Designing a minibinder for an MPN domain protein

The target is an MPN domain-containing protein from Gammaproteobacteria, with this sequence: MNTAISLIPASAPDAPPALTPYAQRTIRRAVNLLDKHLRQPGVIFTSAASVRDWLRLQLSPLEREVFMVLFLNNQHQLLAHETLFTGGVRHTEVHPREVLCAAMRHNAAAVVLAHNHPSGDAEPSQADRLITTRLVNTLALVDIRVLDHFVVGHRDILSFAERGWL

The starting design is a 90-residue minibinder: DSEIDALEAELARLEAEYAALAEEYDRLGGDRAPRASRDMEAYLSALYNLFRFYAGQIRDPRLKREFLRIAIELQQIRIEYLRALIAQLR

Folding the sequences together gives this model.
Amino acid sequence: MNTAISLIPASAPDAPPALTPYAQRTIRRAVNLLDKHLRQPGVIFTSAASVRDWLRLQLSPLEREVFMVLFLNNQHQLLAHETLFTGGVRHTEVHPREVLCAAMRHNAAAVVLAHNHPSGDAEPSQADRLITTRLVNTLALVDIRVLDHFVVGHRDILSFAERGWL
Amino acid sequence: DSEIDALEAELARLEAEYAALAEEYDRLGGDRAPRASRDMEAYLSALYNLFRFYAGQIRDPRLKREFLRIAIELQQIRIEYLRALIAQLR
């Protein structure tokens, strides 16, 4: 008997295959180890694809909006990441002052901005565009570059830089 | 390290198996699969790609073995998932 150890038999013809508890534990272990590894000194994001893959893991499964900032040094090594906003029935604004303070605490030379849309659509709102411009202007005053802003949907990830907005 | 070589060989074998399945999946019209199935496949692929990338950079043999073992498990999950998607398309 060849029993798939990662999948539970589908309950309907068009239902996505379900993962076993074994597969879910493997994925959780993998995500945790990766997060721990990325926090080690000297580990860097060496490509935009790696950043997109990381953001997909962190943000795509979330049911609520979060606003995350990656703090980088001049060599684009990850110094830290913080979730500065968690949406819900209460709204919380992203404040440039908070982002600036966090960037200074981490001694960042650059940042990458990211947030998710639980609806699955990666197109930024007007508010997303306005806060991006404000953060670019605020951080530029202290010589901190905003390298990109990613909007994470279910599958699609939109980059402000690729769109020419940065 | 002979264990690292064995793990890398197994991973290469699994990568070849996955590539063959991906080609079959594409031939069967996999881009028309349900969004939830495509989303999960993209998530699993992102996780695997990151592990594969960092396993190649890690110099500490203990950590490298751990990353490679997990990459193998992740690739096996991806293979099983893609086989299930192929079965749904037939």

The binder's second and third helices lie against the target. Binder Leu47, Leu50, Phe51 and Tyr54 cover a largely nonpolar surface that includes target Ile27, Ala30, Leu34 and Leu57. The third helix runs past target Leu33 and Thr26 to a loop around Pro17, while the start of the second helix approaches target His154 and Arg155.

All structures and effects on binding here come from computation, not experiment. Each step alters the best design so far and is compared with it. Changes always refer to the binder.

Step 1. Leu50 sits among target Leu34, Ser50, Asp53, Trp54 and Leu57, and Ala84 touches target Pro17. What happens on changing leucine 50 to lysine and alanine 84 to isoleucine?

Result: The pair is predicted to impair binding greatly. No reliable bound arrangement emerges, so new contacts cannot be assigned. Burying a charge in a mostly nonpolar pocket is a likely cause.

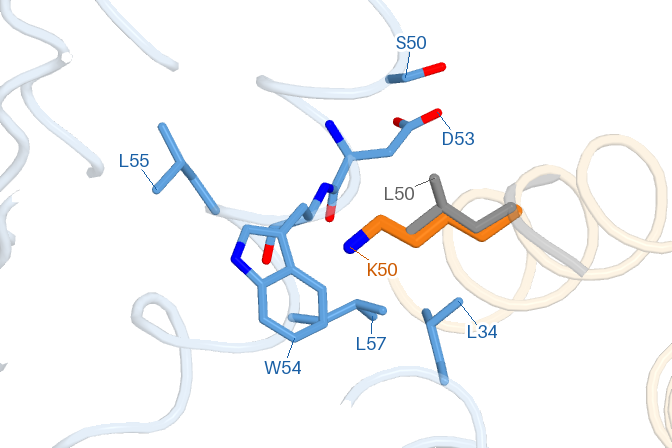
Leucine 50 to lysine, overlaid on the earlier pose near target Leu34, Trp54 and Leu57, with the old side chain gray, the new one orange and target residues blue. In every panel, a dashed line is a polar contact in that particular model; the description keeps to bonds found in a majority of the models.

Step 2. Phe67 lies against target Leu33 and His37, and Leu74 against target Ala30. What follows from phenylalanine 67 to isoleucine with leucine 74 to glutamine?

Result: These changes are predicted to impair binding. Ile67 keeps Leu33 but loses His37, while Gln74 still meets Ala30. Binder Tyr54 also loses a hydrogen bond to the backbone of target Ile44. Removing the ring may leave this edge less well covered.

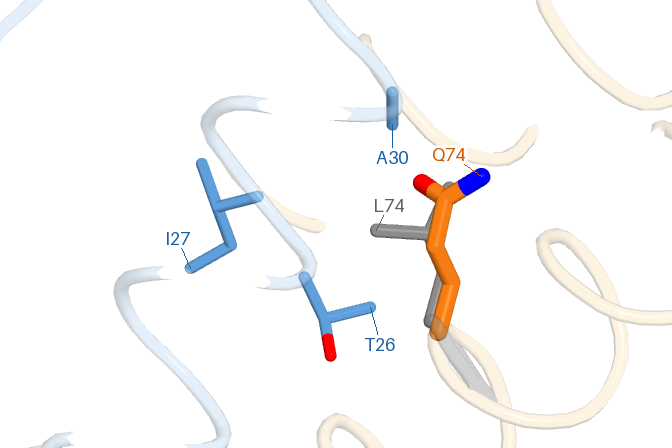
Leucine 74 to glutamine, beside target Thr26, Ile27 and Ala30.

Step 3. Leu44 touches target Ile27, Ala46 target Asp53, Phe67 target Leu33 and His37, and Leu85 target Pro17. How does the design fare with leucine 44 to threonine, alanine 46 to leucine, phenylalanine 67 to tyrosine and leucine 85 to phenylalanine?

Result: Predicted binding is greatly impaired. Leu46 extends to target Arg56 and Leu57, and Tyr67 hydrogen-bonds to His37, but Thr44 only grazes Ile27 and Phe85 leaves Pro17. Lost nonpolar contact or crowding at position 46 may outweigh the gains.

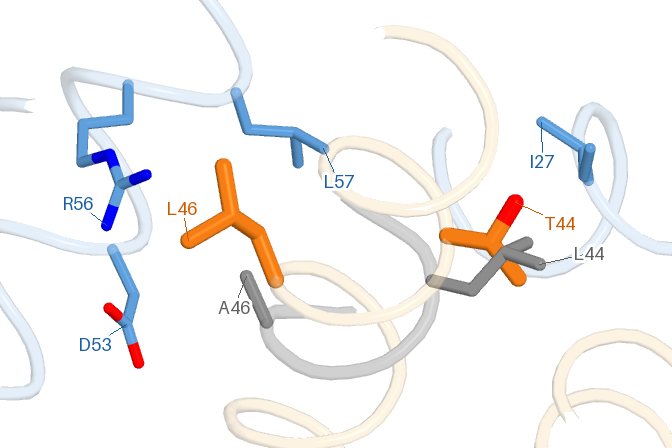
Alanine 46 to leucine and leucine 44 to threonine, with target Ile27, Asp53, Arg56 and Leu57.

Step 4. Pro34 skims target Asp14, and Ala46 rests on target Asp53. What is the effect of proline 34 to serine and alanine 46 to serine?

Result: Together they are predicted to improve binding, and both are carried forward. Ser34 hydrogen-bonds to the backbone of Asp14, and Ser46 to target Asp53 and Arg56. Small hydroxyl groups probably suit these polar spots because they add bonds with little bulk.

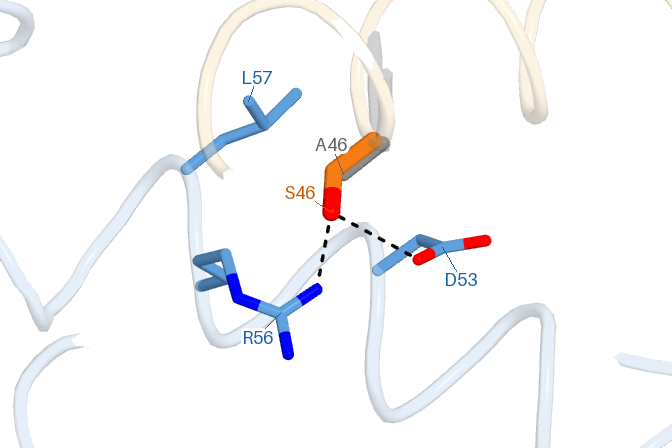
Alanine 46 to serine, near target Asp53, Arg56 and Leu57.

Step 5. Leu44 meets target Ile27, while Tyr54 spans target Leu34, His37, Leu38 and Val43. What comes of leucine 44 to phenylalanine and tyrosine 54 to lysine?

Result: The combination is predicted to impair binding. Phe44 adds target Leu19, but Lys54 retains only His37. A flexible, charged chain seems a poor substitute for a broad ring on this nonpolar patch.

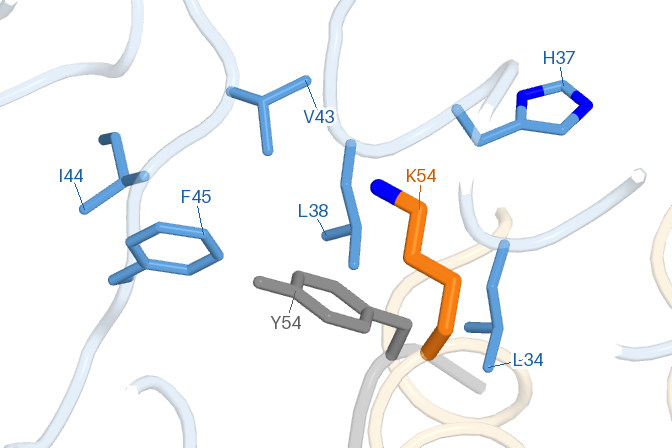
Tyrosine 54 to lysine, with target Leu34, His37, Leu38 and Val43.

Step 6. Ile58 contacts target His37, and Ala84 target Pro17. How does binding respond to isoleucine 58 to serine and alanine 84 to phenylalanine?

Result: Predicted binding is about the same, and neither change is kept. Ser58 has no lasting contact and Phe84 only brushes Pro17, while binder Arg35 gains a hydrogen bond to target His154. The original contacts may be peripheral enough to spare.

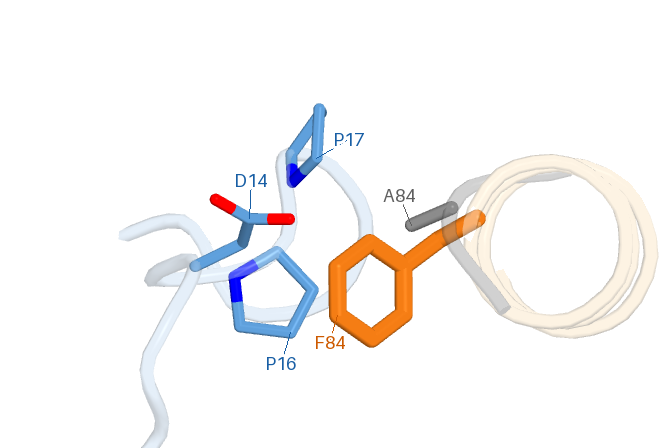
Alanine 84 to phenylalanine, beside target Asp14, Pro16 and Pro17.

Step 7. Leu50 fills the pocket between target Leu34, Trp54 and Leu57, and Gln57 grazes target Thr46. What happens with leucine 50 to alanine and glutamine 57 to histidine?

Result: The model predicts greatly impaired binding. Ala50 makes only faint contact with target Leu34 and Asp53, while His57 is as marginal as the glutamine. An underfilled pocket is the likely explanation.

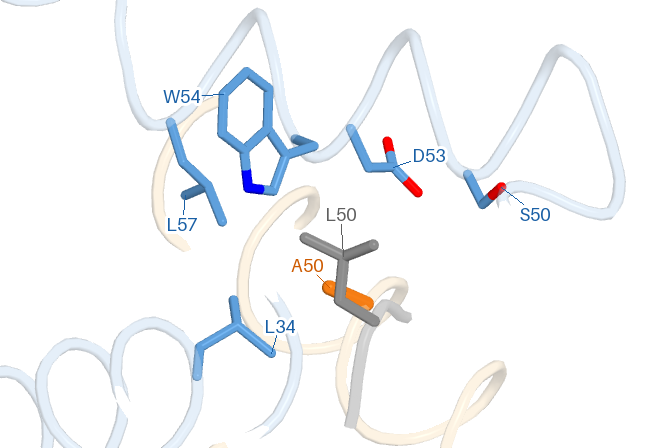
Leucine 50 to alanine, among target Leu34, Asp53, Trp54 and Leu57.

Step 8. Ala42 touches target Arg155, and Leu74 target Ala30. What follows from alanine 42 to valine and leucine 74 to phenylalanine?

Result: A large impairment of binding is predicted. Val42 adds target Arg56, while Phe74 trades Ala30 for target Ile27, and binder Glu73 loses its packing against target Thr26. The ring may be too bulky to sit well between the helices.

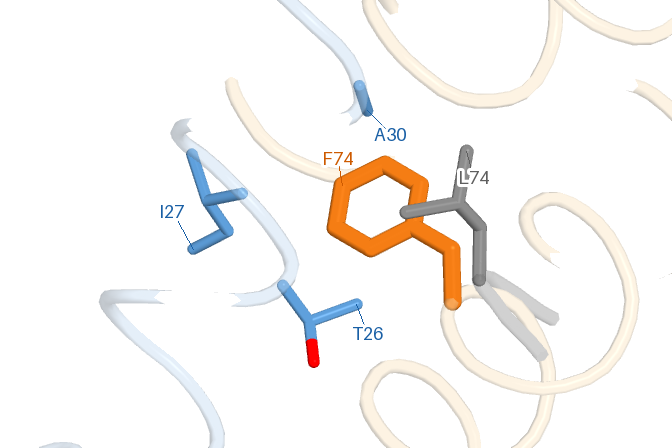
Leucine 74 to phenylalanine, with target Thr26, Ile27 and Ala30.

Step 9. Asp39 hydrogen-bonds to target His154, Ala42 touches target Arg155, and Tyr81 covers target Pro17 and Leu19. Glu73 hydrogen-bonds to target Tyr22 and Thr26 and forms a salt bridge with target Arg29. What is the effect of aspartate 39 to serine, alanine 42 to glutamine, glutamate 73 to methionine and tyrosine 81 to arginine?

Result: The set is predicted to leave binding essentially unchanged and is not kept. Ser39 and Arg81 make only slight contact, Gln42 stays on Arg155, and Met73 lies against Tyr22 and Thr26. The lost polar bonds may be worth little if water competes for them.

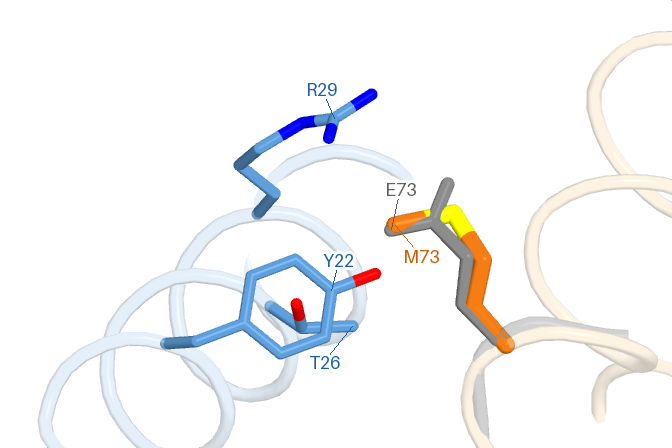
Glutamate 73 to methionine, near target Tyr22, Thr26 and Arg29.

Step 10. Ser46 hydrogen-bonds to target Asp53 and Arg56, and Tyr54 covers target Leu34, His37, Leu38 and Val43. How does the design fare with serine 46 to aspartate and tyrosine 54 to valine?

Result: Binding is predicted to be greatly impaired. Asp46 forms a salt bridge with target Arg155 but abandons the serine's partners, and Val54 reaches only Leu34. Valine is probably too short, and target Asp53 may repel the new negative charge.

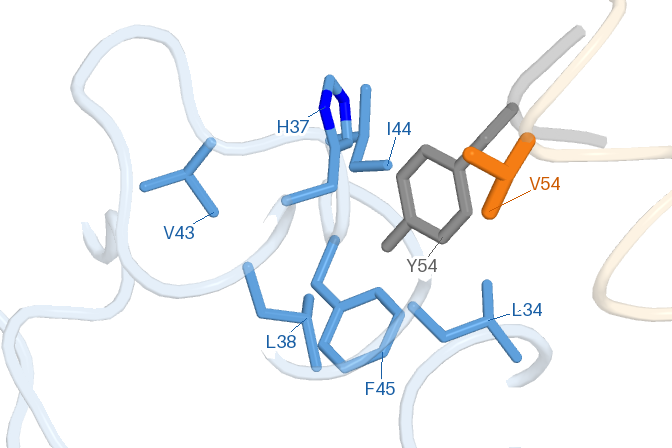
Tyrosine 54 to valine, with target Leu34, His37, Leu38 and Val43.

Step 11. Ser46 bonds to target Asp53 and Arg56, Leu50 occupies the pocket by target Trp54, Ile77 meets target Ala23 and Thr26, and Ala84 target Pro17. What comes of serine 46 to arginine, leucine 50 to tryptophan, isoleucine 77 to valine and alanine 84 to serine?

Result: These changes are predicted to impair binding greatly. Arg46 forms a salt bridge with Asp53 but lies near the like-charged Arg56. Trp50 reaches target Leu38 and Phe45 while losing target Ser50 and Asp53. Val77 adds target Tyr22, and Ser84 keeps Pro17. The two large side chains may overfill the center of the interface.

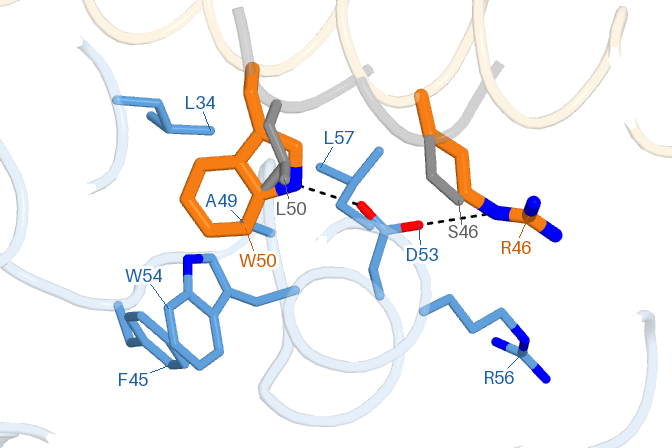
Leucine 50 to tryptophan and serine 46 to arginine, among target Leu34, Phe45, Asp53, Trp54 and Arg56.

Step 12. Ala36 touches target Pro16, Asp39 bonds to target His154, Phe51 covers target Ala30, Leu33 and Leu34, and Tyr81 target Pro17 and Leu19. What happens with alanine 36 to glycine, aspartate 39 to isoleucine, phenylalanine 51 to isoleucine and tyrosine 81 to phenylalanine?

Result: Little difference in binding is predicted, so the best design so far stands. Gly36 makes only light contact, Ile39 rests on His154, and Ile51 keeps just Ala30. Phe81 adds Pro16 and binder Ile70 picks up Leu33, which may offset the losses.

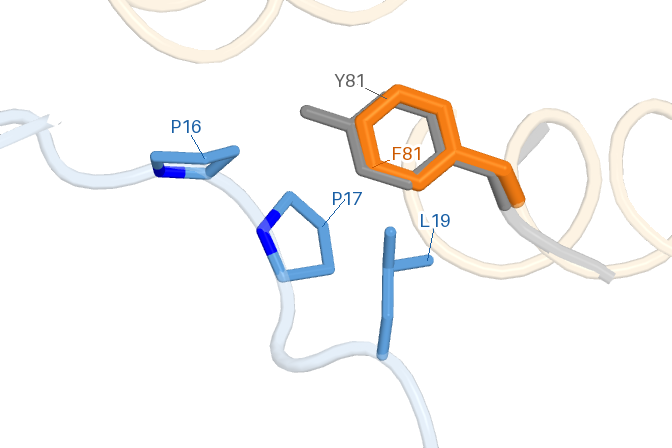
Tyrosine 81 to phenylalanine, beside target Pro16, Pro17 and Leu19.

Step 13. Leu47 nestles among target Ile27, Ala30, Val31 and Leu57, and Leu74 touches Ala30. How does binding respond to leucine 47 to methionine and leucine 74 to phenylalanine?

Result: The pair is predicted to impair binding. Met47 loses Val31, and although Phe74 adds target Thr26 and Ile27, binder Leu44, Phe51 and Ile70 each lose a contact. As in step 8, the ring may disturb its neighbors, though it is never tested alone.

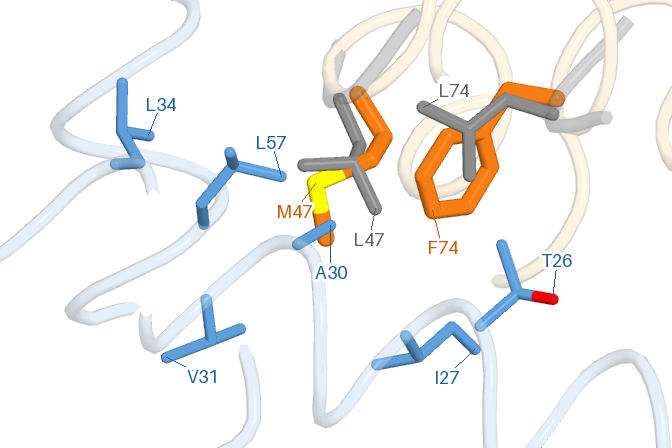
Leucine 47 to methionine and leucine 74 to phenylalanine, with target Thr26, Ile27, Ala30, Val31 and Leu57.

Step 14. Asp39 hydrogen-bonds to target His154, and Met40 touches target Leu19. What follows from aspartate 39 to threonine and methionine 40 to arginine?

Result: An improvement in binding is predicted, and both changes are carried forward. Thr39 only brushes His154, but Arg40 keeps Leu19, adds target Pro16 and hydrogen-bonds to the backbone of target Pro17. Binder Arg35 also bonds to the backbone of target Ser119. Arginine plausibly suits the proline-rich loop, its stem packing while its tip reaches a carbonyl.

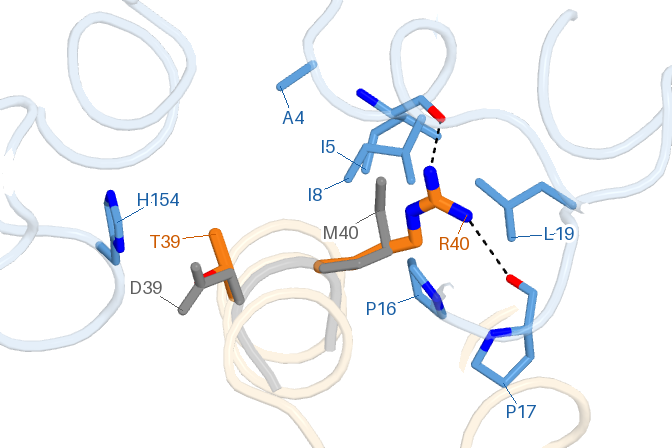
Methionine 40 to arginine and aspartate 39 to threonine, with target Pro16, Pro17, Leu19 and His154.

Step 15. Gln57 skims target Ile44 and Thr46, Glu73 bonds to target Tyr22, Thr26 and Arg29, Leu74 meets target Ala30, and Ile77 target Ala23 and Thr26. What is the effect of glutamine 57 to phenylalanine, glutamate 73 to isoleucine, leucine 74 to asparagine and isoleucine 77 to phenylalanine?

Result: Predicted binding stays about level, and the set is dropped. Phe57 makes no lasting contact, and Ile73 and Asn74 hardly reach the target. Phe77 spreads onto target Tyr22 and Ile27, perhaps compensating.

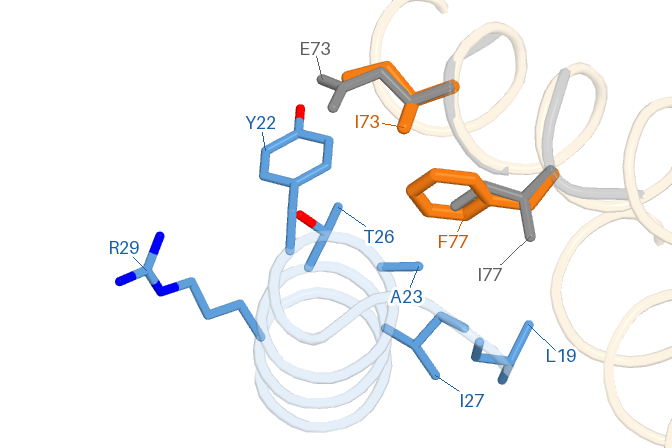
Isoleucine 77 to phenylalanine and glutamate 73 to isoleucine, near target Tyr22, Ala23, Thr26, Ile27 and Arg29.

Step 16. Gly30 and Asp31 lie in a loop without stable target contact, Ala42 now touches target Arg56, and Leu63 grazes target His37. What comes of glycine 30 to proline, aspartate 31 to glutamate, alanine 42 to isoleucine and leucine 63 to arginine?

Result: Together these are predicted to improve binding, and all are kept. Ile42 contacts target Arg56, His154 and Arg155, and Arg63 hydrogen-bonds to His37. Binder Thr39 gains a hydrogen bond to His154, while Ser46 loses its bond to target Asp53. Fuller contact at both edges may explain the gain. Pro30 and Glu31 stay off the target, so contacts do not reveal any part they play.

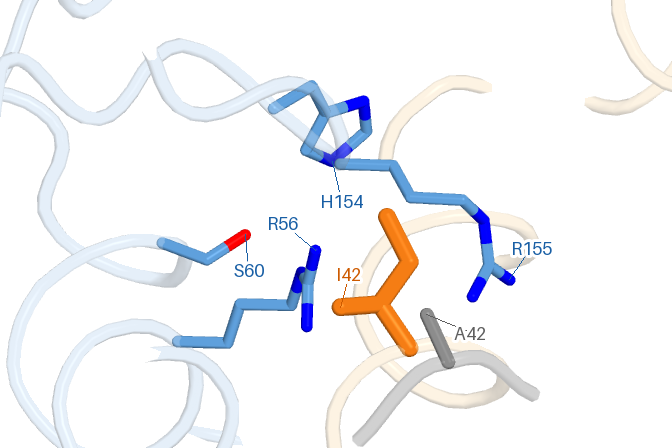
Alanine 42 to isoleucine, among target Arg56, His154 and Arg155.

The best design overall combines the changes from steps 4, 14 and 16, and is predicted to bind far better than the starting design. Its sequence is: DSEIDALEAELARLEAEYAALAEEYDRLGPERASRASRTREIYLSSLYNLFRFYAGQIRDPRRKREFLRIAIELQQIRIEYLRALIAQLR

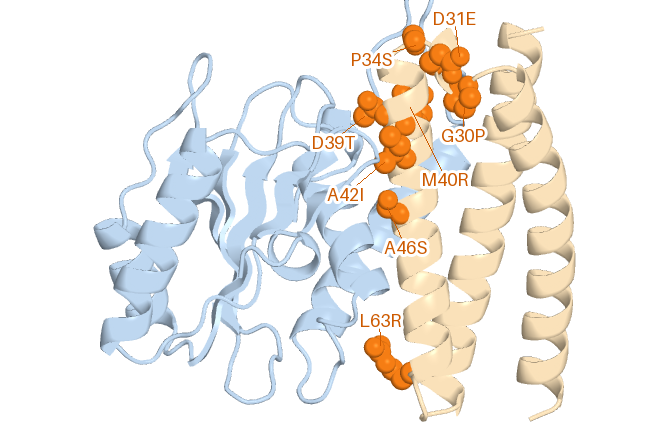
The final complex, with the target pale blue, the binder pale orange and side chains that differ from the start as orange spheres.

The predictions favor a closely fitted nonpolar core: binder Leu47 and Leu50 against the surface formed by target Ile27, Leu34, Trp54 and Leu57, the ring of Tyr54 over target Leu34, Leu38 and Val43, and Phe67 by target Leu33 and His37. Around it they favor small serines at binder positions 34 and 46, isoleucine at 42 against target Arg56 and Arg155, and arginines at 40 and 63 that hydrogen-bond to the target's Pro17 backbone and His37. Binder positions 39, 58, 73 and 81 appear more tolerant.

Because changes came in groups, individual credit remains an inference. With that limit, the predictions argue against a charged, tiny or oversized residue at binder position 50, removal of the ring at 54, bulk or charge at 46, and phenylalanine at 74.